Researcher: A lone phenylalanine sits among the lysines and acidic residues of a helical site on the exodeoxyribonuclease 7 small subunit. Our binder is an antibody Fv, with its heavy chain (HC) and light chain (LC) each numbered sequentially.

Target: MAVEKFETALKKLEDVVRKLEGGDLSLDDSLKAFEEGVKMASFCTKKLDEAEKKVELLLKKKDGTFVREDFRLDDE

Starting binder: VH: EVQLQQSGTVLARPGASVKMSCKASGYTFKLYSIHWVKQRPGQGLEWIGTIDPYFDDTSYNQKFKGKAKLTAVTSASTAYMEVSSLTNEDSAVYYCTRGAPYYDGAMDYWGQGTSVTVSS VL: DVLMTQTPLSLPVSLGDQASISCRSSQSLKRFFGDIELEWYLQKPGQSPKLLIYKVSDRESGVPDRFSGSGSGTDFTLKISRVEAEDLGVYYCFQSSSNPTFGGGTKLEIK

Computed backbone of the complex, before any changes:
């Protein structure tokens, strides 16, 4: 779910960049594309930061310390 | 002329639910997140959660999971919050506010607040 | 969860004084990607909160340059170089780097 939204946002950002680099957009269309691109870039950055924090937490558990709230084998 | 117009004052009974609205205008609704913030009388601000209308993606303060439910209807440029199982602790002013597309934590425009009073 | 501790809880000042408000997080707000997400809001009596500062030190449009933000890691400061009567109210810091949270607030009172 989060991965699907991230990839969608990344593809949208790539599309916006291509449109802006093409140089054929009107001023209004360029501003709309830019606003959408800024949104997609921010969304991607936030999801990467969330993923990094999750990886950091998993690495702490690998060091031989189990945090009860984060370790739920019977839930899977 | 960005505006967030919130629904009117609610007087509710314990155990009920209230659904309040936040009607946005003056900007492209789906590109900005909507945050919700609680303020009890004489107390500070509490962040409840946020909804991203573009992705229908929600994030909640753990304290409010199961208590608050955030939705949005992009075609109506309106965000909603439902607060369930009301108690006296839910009596508060509830603000909606938008997050900038480049920086979600910059809550640059705020609604006027919806006052909810829960009485026995 | 990140706890945001503001000091002082109440700050009485005379007009023209410098005011300094501290906000401390229980863990570093440093991000792997992007800037530290630390904001300051002012809520005047009877009004909705208003954004003053975002990204630690950037002033929102229309905010006077007598307001400045600084800090890094866990320690952040809002300064008002010359307090005016219109600055009365409660100041809140807010972080959205991890599970967004407000500080408890600092009431600026003008004697």
């Amino acid at each position: 779910m989060a991965v699907e939204k991230f990839e969608t946002a990344l593809k949208k950002l790539e599309d916006v960049v291509r449109k802006l680099e093409g140089g054929d957009l009107s001023l209004d269309d360029s501003l709309k594309a830019f606003e959408e691109g800024v949104k997609m870039a921010s969304f991607c950055t936030k999801k990467l930061d969330e993923a990094e924090k999750k990886v950091e937490l998993l690495l702490k558990k690998k060091d031989g310390t189990f945090v009860r709230e984060d370790f739920r084998l019977d839930d899977e | 002329e960005v505006q967030l117009q919130q629904s009117g004052t609610v007087l509710a009974r314990p155990g009920a639910s209230v659904k309040m609205s936040c009607k946005a205008s003056g900007y492209t609704f789906k590109l900005y997140s909507i945050h919700w913030v609680k303020q009890r009388p004489g107390q500070g601000l509490e962040w409840i959660g946020t909804i991203d209308p573009y992705f229908d993606d929600t994030s909640y303060n753990q304290k409010f999971k199961g208590k608050a439910k955030l939705t949005a209807v992009t075609s109506a440029s309106t965000a909603y919050m439902e607060v369930s199982s009301l108690t006296n602790e839910d009596s508060a002013v509830y603000y909606c506010t938008r997050g900038a597309p480049y920086y979600d934590g910059a809550m640059d425009y705020w609604g006027q607040g919806t006052s909810v009073t829960v009485s026995s | 969860d990140v706890l945001m501790t503001q000091t002082p809880l109440s700050l009485p000042v005379s007009l023209g004084d410098q005011a300094s408000i501290s906000c401390r997080s229980s863990q570093s707000l440093k991000r792997f990607f992007g800037d530290i997400e630390l904001e300051w809001y002012l809520q005047k009596p009877g009004q909705s909160p208003k954004l003053l500062i975002y990204k630690v030190s950037d002033r929102e449009s229309g905010v006077p340059d007598r307001f400045s933000g600084s800090g890094s890691g866990t320690d952040f400061t809002l300064k008002i170089s010359r307090v005016e009567a219109e600055d009365l109210g409660v100041y809140y810091c807010f972080q959205s780097s991890s599970n967004p949270t407000f500080g408890g607030g600092t009431k600026l009172e003008i004697k």

Modeller: Every structure and outcome here is computed, not measured. That phenylalanine is the target's Phe43, and HC Phe55 packs against it and Met40. Nearby, HC Asp52 pairs with target Lys39, while LC Arg31 pairs with target Asp49.

Researcher: Should I expect HC T58I with LC S96E/S98R to boost binding?

Modeller: Yes, a boost is predicted. LC Ser98 only grazed target Lys53, whereas the longer, positive arginine forms a salt bridge with Glu56. The other edited positions make no steady contact, so that bridge plausibly helps, though HC Asp104 loses its own to target Lys46. This variant becomes the baseline.

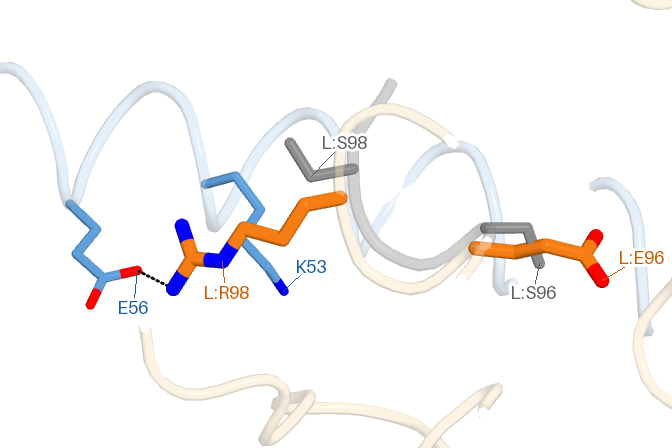
LC S98R and S96E near target Lys53 and Glu56, with old side chains gray, new ones orange and target residues blue. Each close-up shows one of several predicted models, with close polar atoms joined by dashes; the text counts only contacts that most of the models share.

Researcher: Tell me plainly whether HC T28H/L31D/F55M/P101H helps or harms binding.

Modeller: It harms predicted binding badly, leaving no reliable pose. HC Phe55 had rested against target Met40 and Phe43, and HC Leu31 against Glu35. Losing the ring and placing an acid beside a glutamate could both hurt.

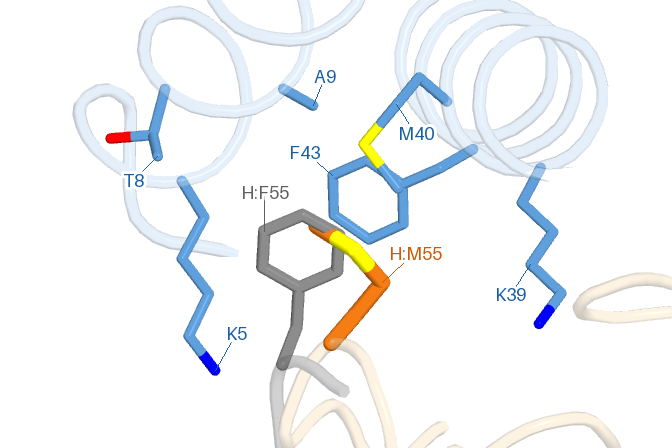
HC F55M with target Lys5, Ala9, Met40 and Phe43.

Researcher: Does HC S33D/A106G with LC E37L/N99G leave binding unchanged?

Modeller: No, predicted binding goes up. HC Ser33 had no steady partner, but aspartate bridges target Lys39 and Lys46. HC Tyr102 also gains contact with target Ser42. The other edited residues touch little or nothing, which suggests the aspartate matters without isolating it. These edits all join the baseline.

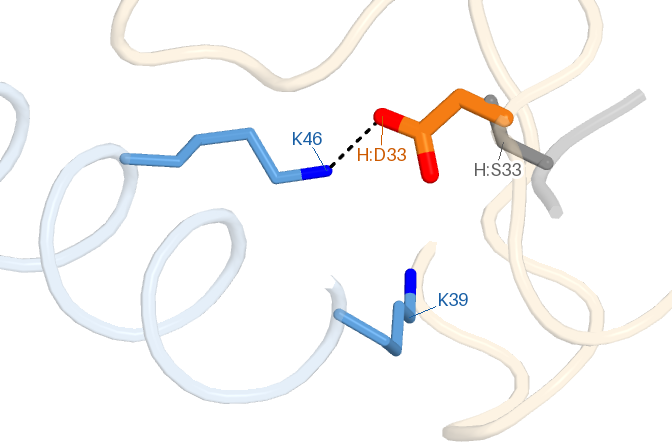
HC S33D with target Lys39 and Lys46.

Researcher: Does HC P101D/Y102F with LC F33R improve recognition of the target?

Modeller: No, modelled recognition worsens. HC Phe102 keeps the tyrosine's packing but, lacking the hydroxyl, loses the hydrogen bond to target Asp49. The new charged residues also give up packing on target Val38 and Leu48, greasy side chains that offer a charge no partner.

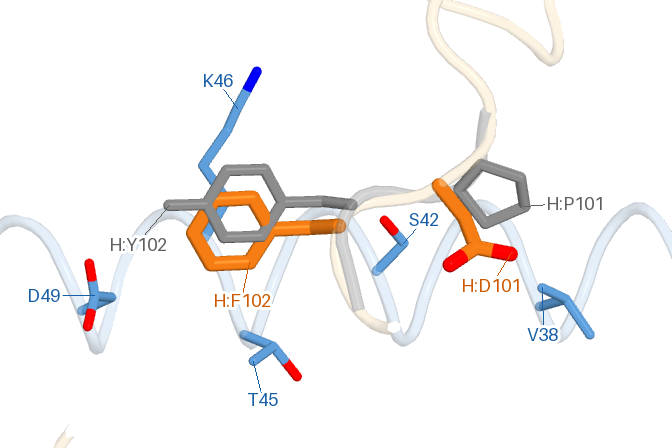
HC Y102F and P101D with target Val38, Ser42, Lys46 and Asp49.

Researcher: Claim: HC D52W/D56Q with LC F32N binds about as well as the baseline. True or false?

Modeller: False; it is predicted to bind far worse. HC Trp52 packs on target Lys39, Met40 and Phe43, but Lys39 loses its salt bridges to HC Asp52 and Asp33. HC Gln56 remains marginal, and LC Asn32 still hydrogen-bonds to target Glu52. Extra packing apparently cannot replace charge pairing here.

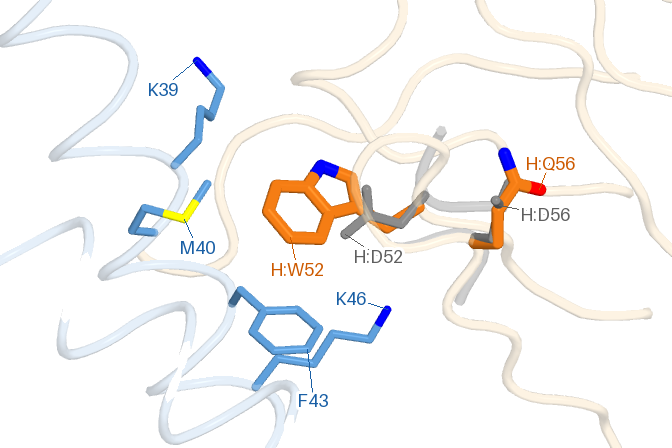
HC D52W and D56Q with target Lys39, Met40, Phe43 and Lys46.

Researcher: Should I expect a boost from HC F55Y/D57N/S59R/Y102R?

Modeller: No, expect a steep decline, with no trustworthy pose. In the baseline, HC Asp57 pairs with target Lys5 and Lys47, and HC Tyr102 lies along the helix from Ser42 to Asp49. Those contacts are disturbed together with HC Phe55's, so blame cannot be assigned.

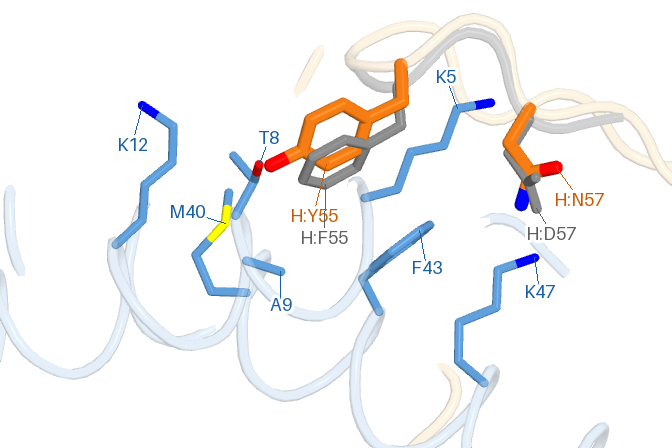
HC F55Y and D57N laid onto the baseline pose, with target Lys5, Met40, Phe43 and Lys47.

Researcher: Does HC T28K/Y54R/Y103F with LC R31I help or harm?

Modeller: It does serious harm in the prediction, and its placement is uncertain. HC Tyr54 had hydrogen-bonded to target Lys12 and Glu36 while packing on Lys39 and Met40. Arginine there might be repelled by the lysines, and LC Ile31 cannot form the salt bridge to target Asp49.

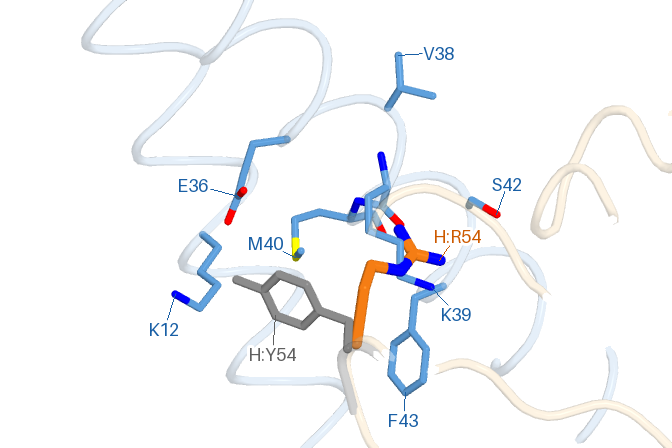
HC Y54R laid onto the baseline pose, with target Lys12, Glu36, Lys39 and Met40.

Researcher: Is binding unchanged by HC K30L/D33S with LC R31K/R98S?

Modeller: No, computed binding drops sharply, without a dependable pose. The serines remove the side chains bridging target Lys39, Lys46 and Glu56, while LC Lys31 keeps arginine's charge but not its broad tip. The starting design docked with both serines, so those reversals probably aren't the whole explanation.

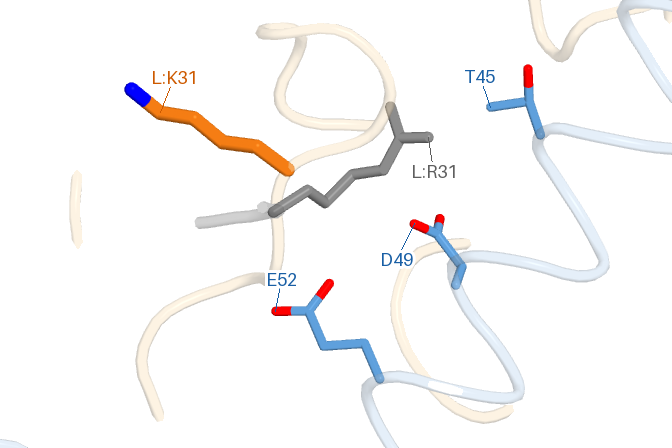
LC R31K laid onto the baseline pose, with target Thr45, Asp49 and Glu52.

Researcher: Does HC K30W/L31E/Y54M with LC R98N confer better recognition?

Modeller: No, predicted recognition is much poorer, and no convincing pose emerges. Methionine lacks the hydroxyl of HC Tyr54, and LC Asn98 has no charge to offer target Glu56. HC Glu31 would also put an acid where leucine packed on target Glu35.

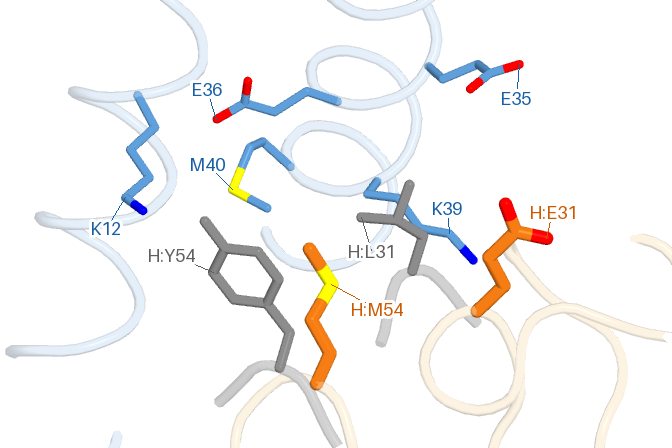
HC Y54M and L31E with target Lys12, Glu35, Glu36, Lys39 and Met40.

Researcher: Claim: HC L31K/Y54N/F55L/P101Y and the baseline bind about equally. True or false?

Modeller: False; modelled binding is far weaker, and the pose shifts. HC Asn54 only brushes the target, and HC Leu55 keeps Met40 and Phe43 but covers less than phenylalanine did. HC Lys31 and Tyr101 make backbone hydrogen bonds with target Lys39, yet that lysine loses its bridges to HC Asp33 and Asp52. The new contacts seem a poor exchange.

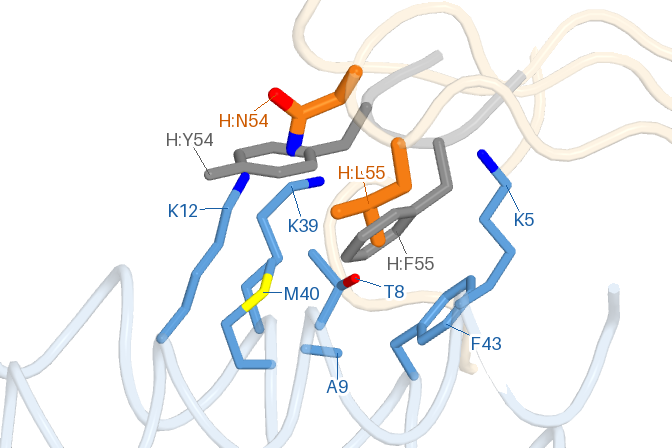
HC F55L and Y54N with target Lys12, Lys39, Met40 and Phe43.

Researcher: Is HC Y54F/F55L/D57N likely to boost binding?

Modeller: No, expect a large decline, with no credible pose. Each edit looks mild, but together they remove the hydroxyl beside target Lys12 and Glu36, the ring against Phe43, and the charge facing Lys5 and Lys47. This HC loop may depend on quite exact chemistry.

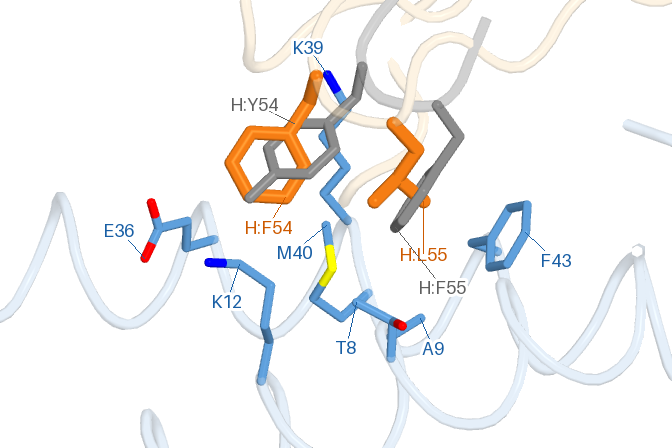
HC F55L and Y54F with target Lys12, Glu36, Met40 and Phe43.

Researcher: Plainly, does HC K30W/F55Y with LC F33V help or harm?

Modeller: It harms predicted binding greatly, and the pose is unresolved. Tyrosine adds a hydroxyl where HC Phe55 met a largely nonpolar patch, and valine may be too short to reach target Leu48 as LC Phe33 did. HC Lys30 hardly touched the target, so its contacts say little about tryptophan's role.

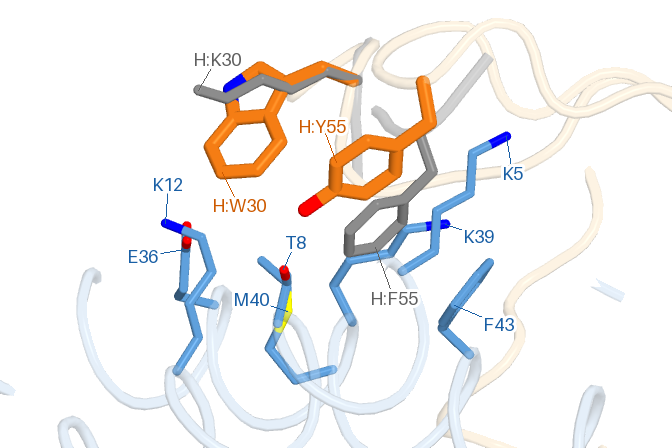
HC F55Y and K30W laid onto the baseline pose, with target Lys5, Lys39, Met40 and Phe43.

Researcher: Does HC K30I/P101H with LC Q27D/F33N leave binding as it is?

Modeller: No, predicted binding goes down. HC His101 packs on target Val38 as proline did, but LC Asn33 lets go of Leu48, and HC Tyr102 loses its backbone hydrogen bond to Ser42. LC Phe32 takes up contact with target Leu48, apparently without making up the difference.

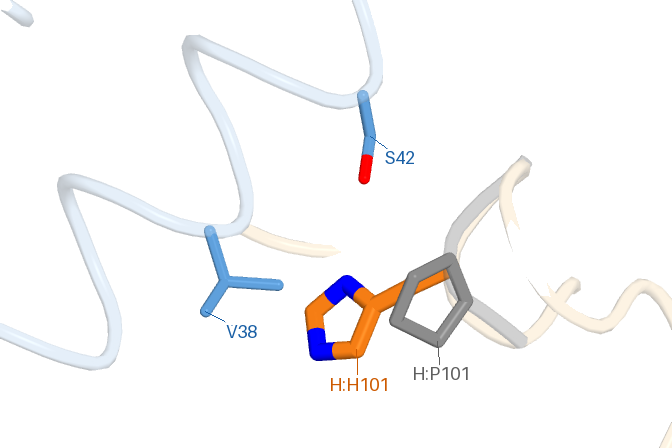
HC P101H with target Val38 and Ser42.

Researcher: Does HC T28V/D56I/D57N/Y102Q improve recognition?

Modeller: No, computed recognition worsens. HC Gln102 merely skims target Ser42, giving up the tyrosine's packing and hydrogen bonds. HC Asn57 still packs on target Phe43, but trades the bridges to Lys5 and Lys47 for a hydrogen bond to Lys47. Either loss could matter, while the other edited positions stay peripheral.

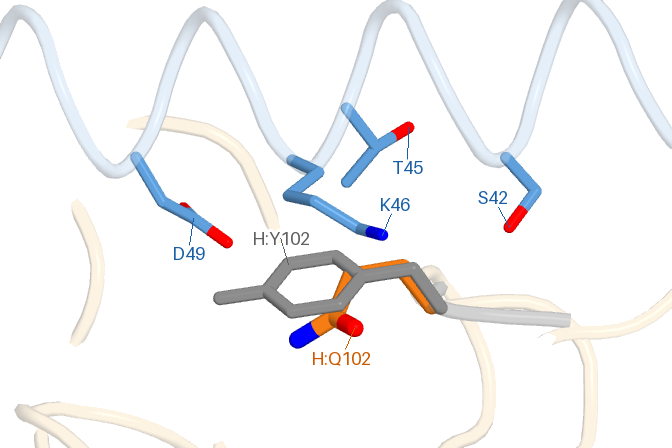
HC Y102Q with target Ser42, Thr45, Lys46 and Asp49.

Researcher: Claim: HC T28E/K30D with LC R31L matches the baseline. True or false?

Modeller: False; it is expected to bind much worse, and cannot be placed with confidence. Leucine cannot replace LC Arg31's salt bridge to target Asp49, and HC Glu28 would bring like charge near Glu35. Both are possible causes.

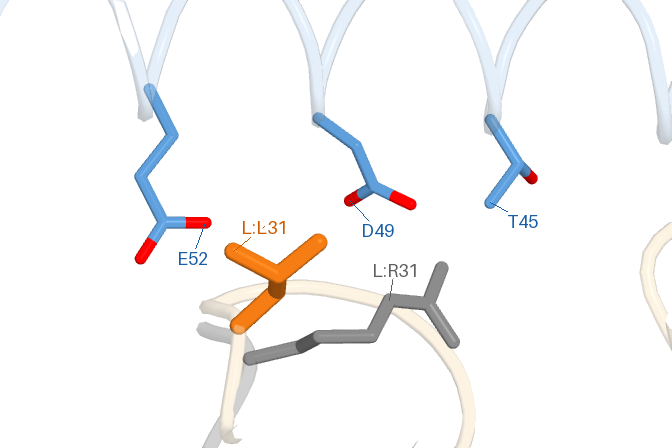
LC R31L with target Thr45, Asp49 and Glu52.

Researcher: Which design comes out best overall?

Modeller: The one carrying HC S33D/T58I/A106G and LC E37L/S96E/S98R/N99G. It is predicted to bind far better than the start, with moderate confidence in its interface.

Final binder: VH: EVQLQQSGTVLARPGASVKMSCKASGYTFKLYDIHWVKQRPGQGLEWIGTIDPYFDDISYNQKFKGKAKLTAVTSASTAYMEVSSLTNEDSAVYYCTRGAPYYDGGMDYWGQGTSVTVSS VL: DVLMTQTPLSLPVSLGDQASISCRSSQSLKRFFGDILLEWYLQKPGQSPKLLIYKVSDRESGVPDRFSGSGSGTDFTLKISRVEAEDLGVYYCFQESRGPTFGGGTKLEIK

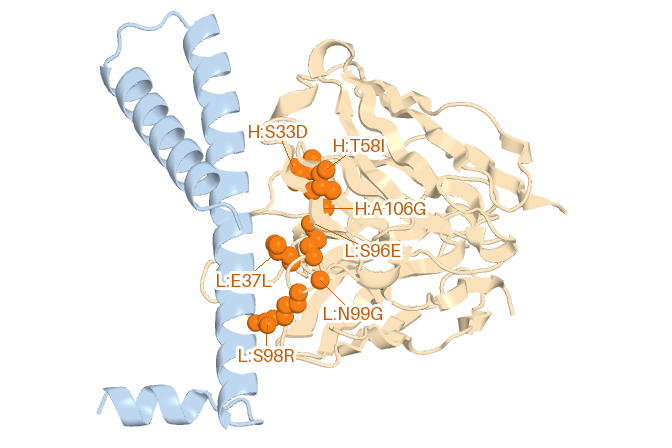
The whole final complex, with the target pale blue, the binder pale orange and side chains that differ from the start as orange spheres.

Researcher: What does this target want from a binder?

Modeller: The predictions favor aromatic packing flanked by matched charges. HC Phe55 covers the patch around target Met40 and Phe43, and LC Phe33 covers Leu48. Tyrosines at HC 54 and 102 combine packing with hydrogen bonds, the first to target Lys12 and Glu36, the second to Ser42 and Asp49. HC Leu31, Pro101 and Tyr103 add further packing.

Aspartates suit the target's lysines: HC 33 for Lys39 and Lys46, HC 52 for Lys39, and HC 57 for Lys5 and Lys47. Arginines at LC 31 and 98 suit target Asp49 and Glu56.

Because the edits came in groups, each preference is an inference. The predictions favor adding charge partners at positions with little contact, and they disfavor trading salt bridges for bulk, shrinking the aromatic residues or removing the hydroxyls of HC Tyr54 and Tyr102.